Interviewer: How does a binder grip a surface where greasy side chains lie among acidic ones, bordered by loops with exposed backbone? That is the problem at this site on a DUF2283 domain-containing protein from a Flavobacteriales bacterium.

The target sequence is: MDQTHRPHEIRIRIDQLEKLLMFDYDPAHEDALYDILDPEGRIVKTGDVSGPVTRVRITDLQGGDYVLMVLDGDSSTELPIHLRRAS

The starting design, a minibinder of 73 residues, is: SGVEEEEERRRREFMSQATLNALEAMKALFPGFPREVARFAREVRGLLRPPDADPKALLREIRRFWRRLEALQ

In silico complex, binder last:
Amino acid sequence: MDQTHRPHEIRIRIDQLEKLLMFDYDPAHEDALYDILDPEGRIVKTGDVSGPVTRVRITDLQGGDYVLMVLDGDSSTELPIHLRRAS
Amino acid sequence: SGVEEEEERRRREFMSQATLNALEAMKALFPGFPREVARFAREVRGLLRPPDADPKALLREIRRFWRRLEALQ
Repeated sequence: MDQTHRPHEIRIRIDQLEKLLMFDYDPAHEDALYDILDPEGRIVKTGDVSGPVTRVRITDLQGGDYVLMVLDGDSSTELPIHLRRAS
Repeated sequence: SGVEEEEERRRREFMSQATLNALEAMKALFPGFPREVARFAREVRGLLRPPDADPKALLREIRRFWRRLEALQ
């Protein structure tokens, strides 16, 4: 698995019409999970990551800067995300 | 550069706060395991003290412990 020797890239897409965040990640472990952290560092959403695409409903999140954490065995990846909220 | 170093410092501080917040959340979620959570939290707080601590790795360990408690309750 040569991919373990390269920077791990997680593609994130936000569908503003469906209020849906999606990211592509194939977990190596069955207990992989994601956490979304608010600007104060509190977990406001979490779920299992089973791949190949994880879908997260974000209708209840205010606009702002959040962090998506993907935790998979000994690997942890933090990715900044910006949520826009139409009024 | 100095900008990149400042950003890394801010990210580390954010992740340290996230780690501490996760510890507090565990106390509320698992009242049936007060000794286990308290001992684990003390260890994590100690591991966060050094300037070379890795808060992201510690958050990973917290979530692993959290999952074990979920399975037991």

Designer: It has to cover the nonpolar patches while finding partners for the polar groups it takes out of water. Nothing here is measured; every structure and outcome is a prediction.

At the start, the binder's first helix lays Phe14, Met15, Ala18 and Asn21 over the region around target Leu37 and Gly41, while its Arg11 pairs with target Glu78. The third helix presents Lys56, Arg60, Arg63, Arg64 and Arg67 to a largely acidic stretch of the target.

Interviewer: What happens to binding in the Lys27Arg mutant?

Designer: It is predicted to go down sharply. Binder Lys27, in the first helix, has no steady contact with the target, and with arginine there the binder cannot be placed reliably. The positive charge is conserved, and the contacts do not explain the loss. The starting design remains the running best.

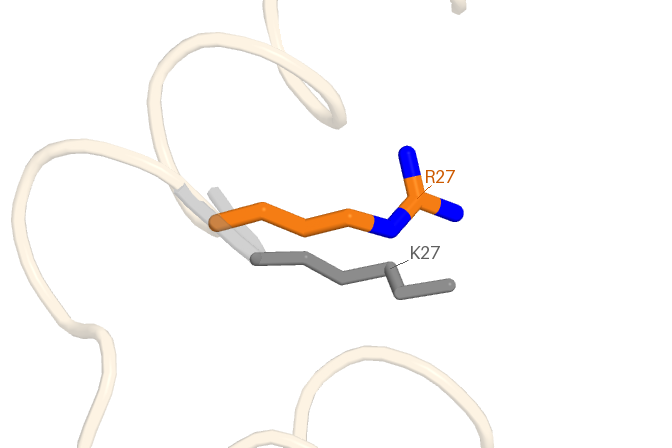
Lys27Arg is overlaid on the earlier design's pose, with the old side chain gray and the new one orange; target residues, blue in close-ups, are too distant to appear. In every panel, a dashed line is a polar contact in that particular model; the text goes by what most predictions agree on, which may be fewer bonds.

Interviewer: How does the Ile62Val mutant compare with the running best in affinity?

Designer: It is predicted to outperform it by a wide margin. The edit removes one carbon from a side chain in the third helix, and neither version engages the target steadily. Binder Arg63 loses its contact with target Leu33, which hardly explains a gain. Valine may let the helices settle together differently, but that is conjecture. Val62 is carried forward.

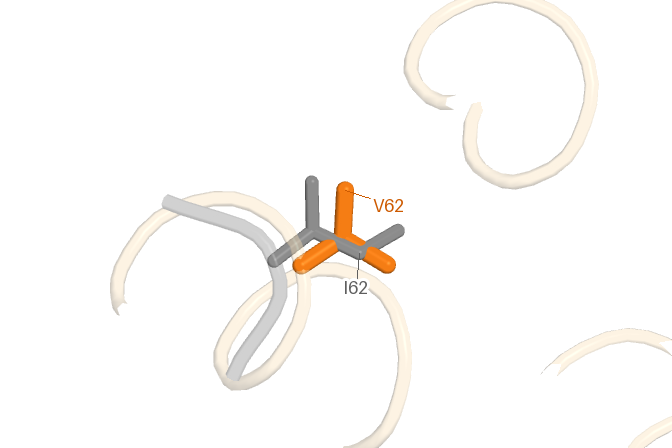
Ile62Val is shown, with no target residue near enough to draw.

Interviewer: Is tighter or weaker binding predicted for Arg60Tyr?

Designer: Much weaker binding is predicted. Arg60, in the binder's third helix, rests against target Asp74 and hydrogen-bonds to its backbone. Tyrosine touches target Gly73 and Asp74, bonding to the backbone of the first and to the second as well. Contacts survive, so the cost may lie in losing a flexible, positive side chain beside an acidic loop. Arg60 stays.

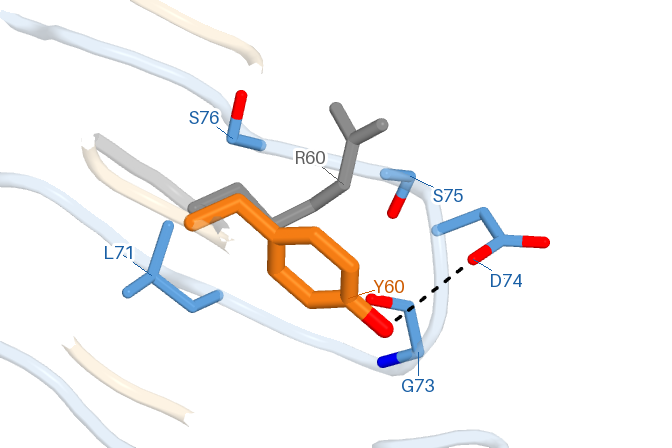
Arg60Tyr is shown with target Leu71, Gly73, Asp74, Ser75 and Ser76.

Interviewer: Does Arg64Lys raise, lower or preserve binding?

Designer: It roughly preserves it, by prediction. Binder Arg64, a turn further along, forms a salt bridge with target Asp74. Lysine keeps that pairing and adds a hydrogen bond to the backbone of target Gly73. Either positive side chain seems to serve, and with no clear gain the running best keeps arginine.

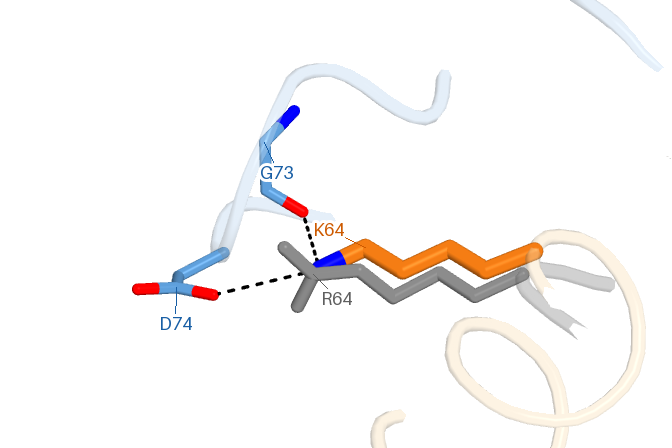
Arg64Lys is shown with target Gly73 and Asp74.

Interviewer: Suppose Lys56Tyr is introduced. What happens to binding?

Designer: It is expected to improve. Lys56, in the binder's third helix, lies against target Met69, Ser76 and Glu78 and bonds to the Ser76 backbone. Tyrosine sits against target His5, Ser76 and Glu78, hydrogen-bonding to His5 and Glu78, while binder Met15 loses touch with that glutamate. A broad ring with a polar tip plausibly suits this polar spot. Tyr56 joins Val62 in the running best.

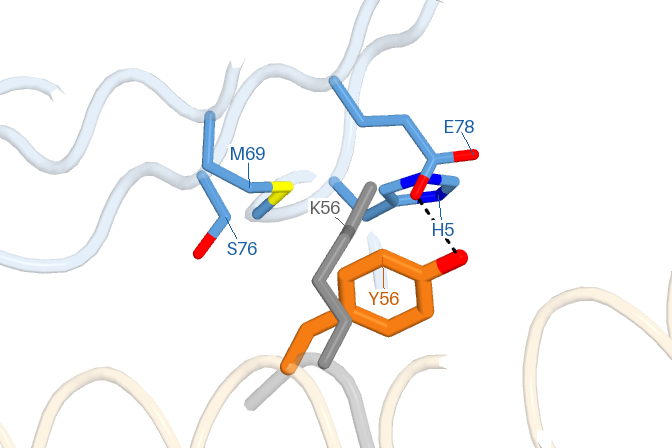
Lys56Tyr is shown with target His5, Met69, Ser76 and Glu78.

Interviewer: What does Phe14Ile do to binding?

Designer: Computed binding drops a long way. Phe14, in the binder's first helix, covers target Leu37, Pro39, Gly41 and Val67. Isoleucine no longer reaches Gly41, and other contacts shift: binder Met15 trades target Met69 for Glu78, and binder Asn21 stops resting on target Gly41 and Arg42. New contacts from binder Ala18 to target Leu37 and binder Leu59 to target Met69 apparently fail to compensate. Being hydrophobic seems insufficient here, and Phe14 stays.

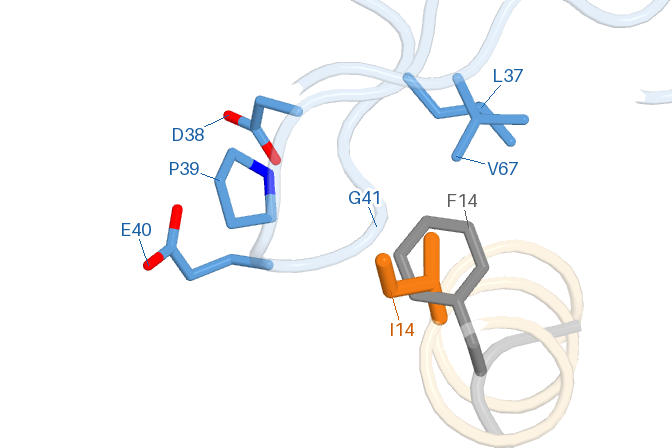
Phe14Ile is shown with target Leu37, Pro39, Gly41 and Val67.

Interviewer: How does the affinity of Phe14Val compare with that of the running best?

Designer: It is predicted to fall far short. No dependable bound arrangement emerges, so valine's contacts cannot be described. It is smaller than isoleucine and probably leaves more of the patch around target Leu37 and Val67 uncovered.

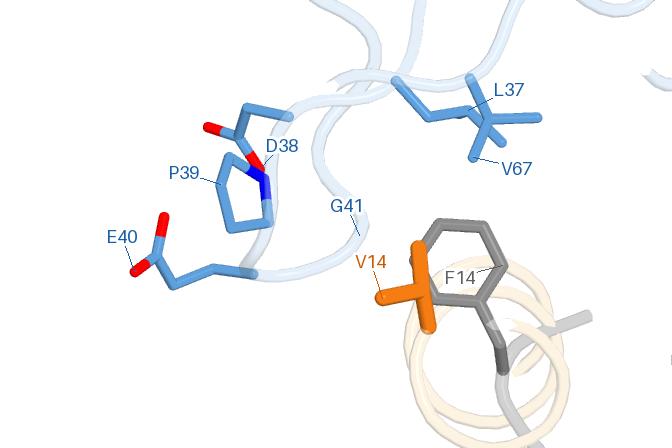
Phe14Val is shown beside target residues Leu37 through Gly41 and Val67.

Interviewer: What would one anticipate for Phe14Gln against the running best?

Designer: Far weaker binding is expected. This mutant also lacks a trustworthy placement on the target. Glutamine has length, but its polar amide is presumably a poor substitute for an aromatic face against the target's leucine, proline and valine.

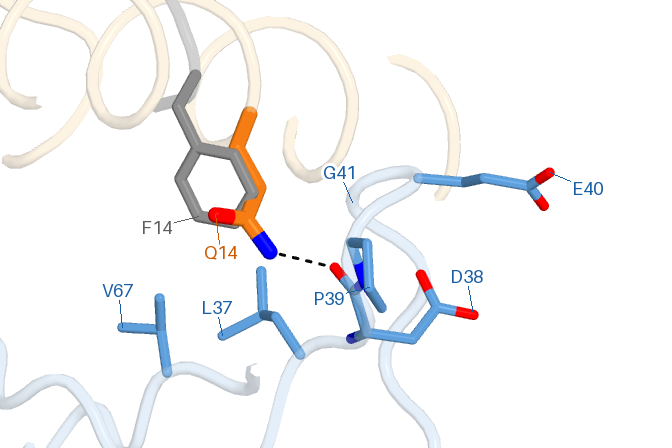
Phe14Gln is shown with target Leu37, Asp38, Pro39, Glu40, Gly41 and Val67.

Interviewer: Is binding raised, lowered or preserved by Pro34Ala?

Designer: It is expected to be about preserved. Position 34 lies in the binder's second helix, and neither residue makes a lasting target contact. Replacing proline frees the backbone, seemingly with little consequence for the interface. The running best keeps Pro34.

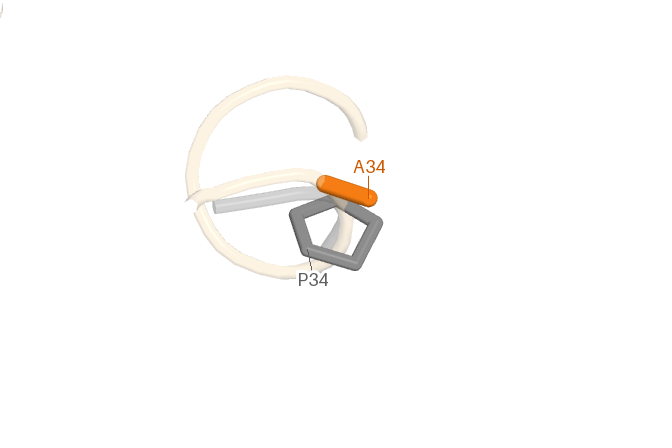
Pro34Ala is shown, with no target residue close enough to include.

Interviewer: Suppose the binder carries Arg60Trp. How does its binding respond?

Designer: It is predicted to weaken greatly. In the running best, Arg60 touches target Leu71, Asp74 and Ser75, with hydrogen bonds to the Asp74 backbone and to target Ser76. Tryptophan instead lies on target Leu33, Leu71 and Gly73, bonding to the Gly73 backbone. Binder Tyr56 also loses its contact with target Ser76 and its bond to Glu78. As with tyrosine, a neutral ring seems unable to replace arginine's charge and reach, so Arg60 stays.

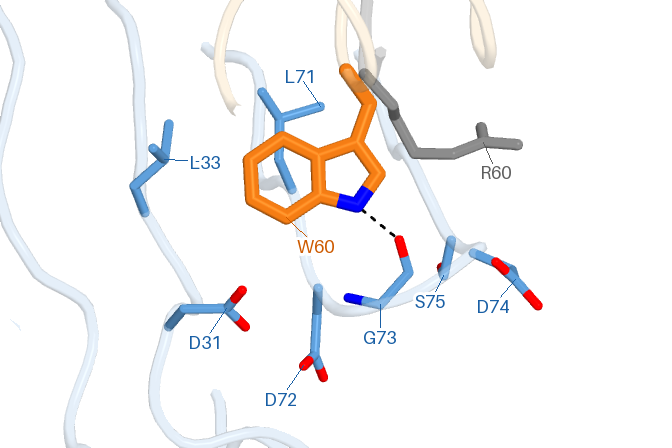
Arg60Trp is shown with target Asp31, Leu33 and Leu71 through Ser75.

Interviewer: What happens to binding with Arg63Asn?

Designer: Modelled binding falls steeply. Arg63, in the binder's third helix, forms a salt bridge with target Asp35, hydrogen-bonds to target Thr46 and lies along target Leu33, Ile43 and Leu71. The mutant's position on the target is uncertain. Short, neutral asparagine presumably supplies neither the charged tip nor the long stem that suit this mixed surface.

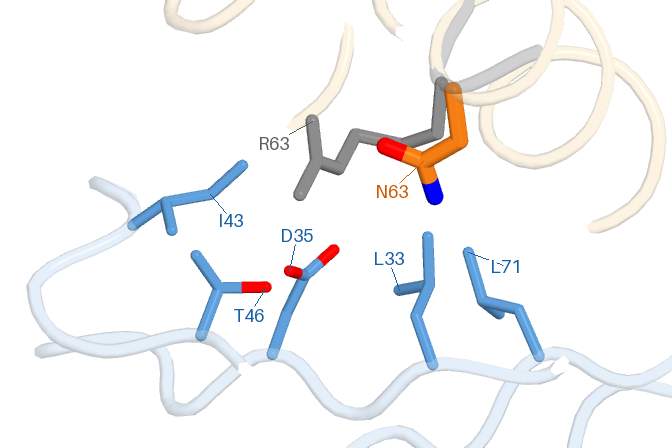
Arg63Asn is overlaid on the earlier design's pose, with target Leu33, Asp35, Ile43, Thr46 and Leu71.

Interviewer: Where does Ala18Ser stand in affinity relative to the running best?

Designer: Far below it, as modelled. Ala18, in the binder's first helix, sits against target Gly41. Serine keeps that contact and adds a hydrogen bond to the glycine backbone. Elsewhere, binder Arg60 settles against target Ser76, while binder Tyr56 loses that serine and its bond to target Glu78. The hydroxyl may crowd a close fit, or cost more to strip of water than its bond repays. Ala18 stays.

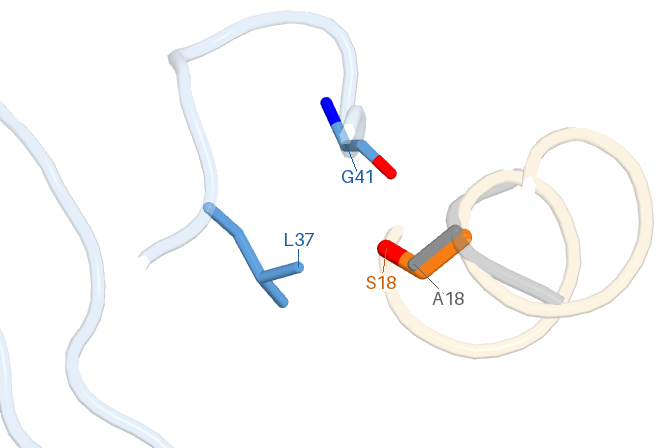
Ala18Ser is shown with target Leu37 and Gly41.

Interviewer: Would one expect Arg11Ser to bind better, worse or comparably?

Designer: Much worse binding is expected. Arg11, in the binder's first helix, only grazes target His5 and Glu78 in the running best, and serine holds no steady contact. Binder Tyr56 again loses target Ser76 and its bond to Glu78, while binder Leu59 gains target Met69. Such light direct contact explains little, though arginine's charge may help near the glutamate. Arg11 is retained.

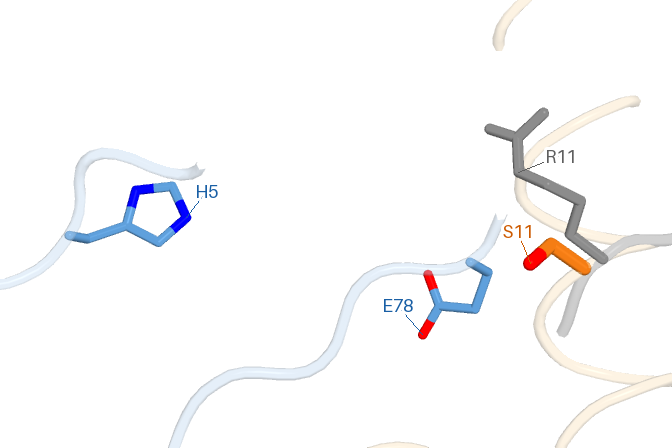
Arg11Ser is shown with target His5 and Glu78.

Interviewer: Does Phe14Thr raise binding, lower it or preserve it?

Designer: It lowers predicted binding severely. No reliable complex is available to inspect. Threonine is small, branched and partly polar, so the result fits the inference from the other replacements: the patch around target Pro39 favors a large, flat, nonpolar partner.

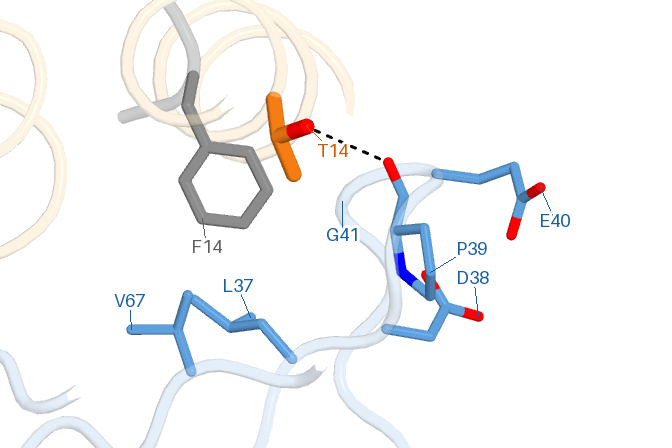
Phe14Thr is shown alongside target Val67 and Leu37 through Gly41.

Interviewer: Suppose Arg63Asp is introduced. What becomes of binding?

Designer: It is expected to weaken a great deal. The bound geometry is unresolved, but aspartate would put a negative charge where arginine pairs with target Asp35. Since neutral asparagine also fares badly, losing arginine may be enough without any repulsion. The running best is unchanged.

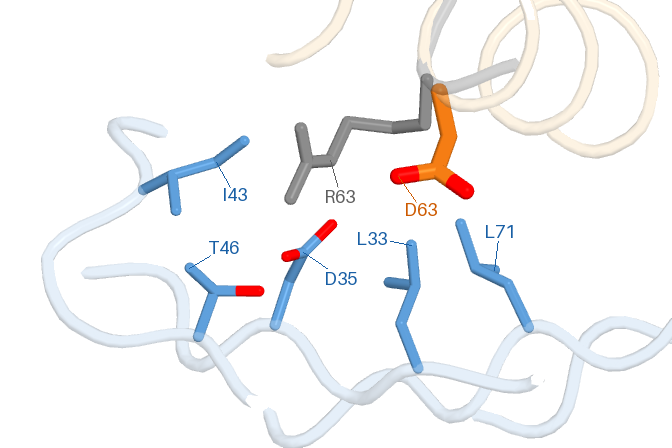
Arg63Asp is overlaid on the earlier design's pose, with target Leu33, Asp35, Ile43, Thr46 and Leu71.

Interviewer: What happens to binding in the Leu59Tyr mutant?

Designer: It is predicted to go up. Leu59, in the binder's third helix, has no consistent target contact. Tyrosine reaches target Asp35 and Leu71 and hydrogen-bonds to the aspartate. It plausibly suits both neighbors, offering a ring to the leucine and a hydroxyl to the acid. Tyr59 is carried forward.

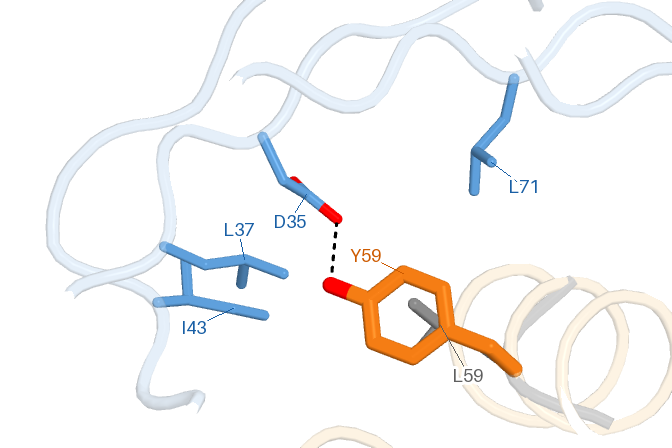
Leu59Tyr is shown with target Asp35, Leu37, Ile43 and Leu71.

Interviewer: Which design is best overall?

Designer: The Lys56Tyr/Leu59Tyr/Ile62Val mutant. It is predicted to bind far better than the start, and its interface is modelled with confidence.

Its sequence is: SGVEEEEERRRREFMSQATLNALEAMKALFPGFPREVARFAREVRGLLRPPDADPYALYREVRRFWRRLEALQ

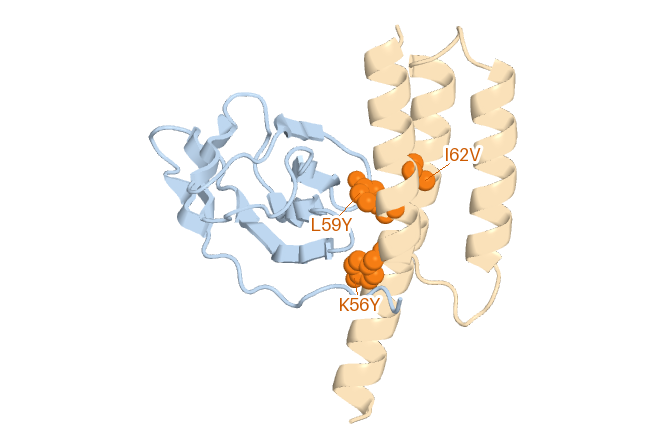
The whole final complex is shown with the target pale blue, the binder pale orange and the side chains changed by Lys56Tyr/Leu59Tyr/Ile62Val as orange spheres.

Interviewer: What does this target want from a binder?

Designer: On the first helix, the predictions favor an aromatic Phe14 over target Leu37, Pro39 and Val67, a small Ala18 against target Gly41, and a positive Arg11 near target Glu78. On the third, they favor long, positive side chains: Arg60 beside target Asp74 and Arg63 paired with target Asp35, with either arginine or lysine at 64. Tyrosines at binder positions 56 and 59 combine packing with hydrogen bonds to the target's acids. Binder Met15, Asn21, Trp66 and Arg67 also make contact, though no mutant tests them.

Away from the interface, the predictions prefer valine to isoleucine at binder position 62 and lysine to arginine at 27, for reasons the contacts leave open. At the interface, they argue against smaller or polar residues at 14, serine at 11 or 18, aromatic rings at 60, and short neutral or acidic side chains at 63.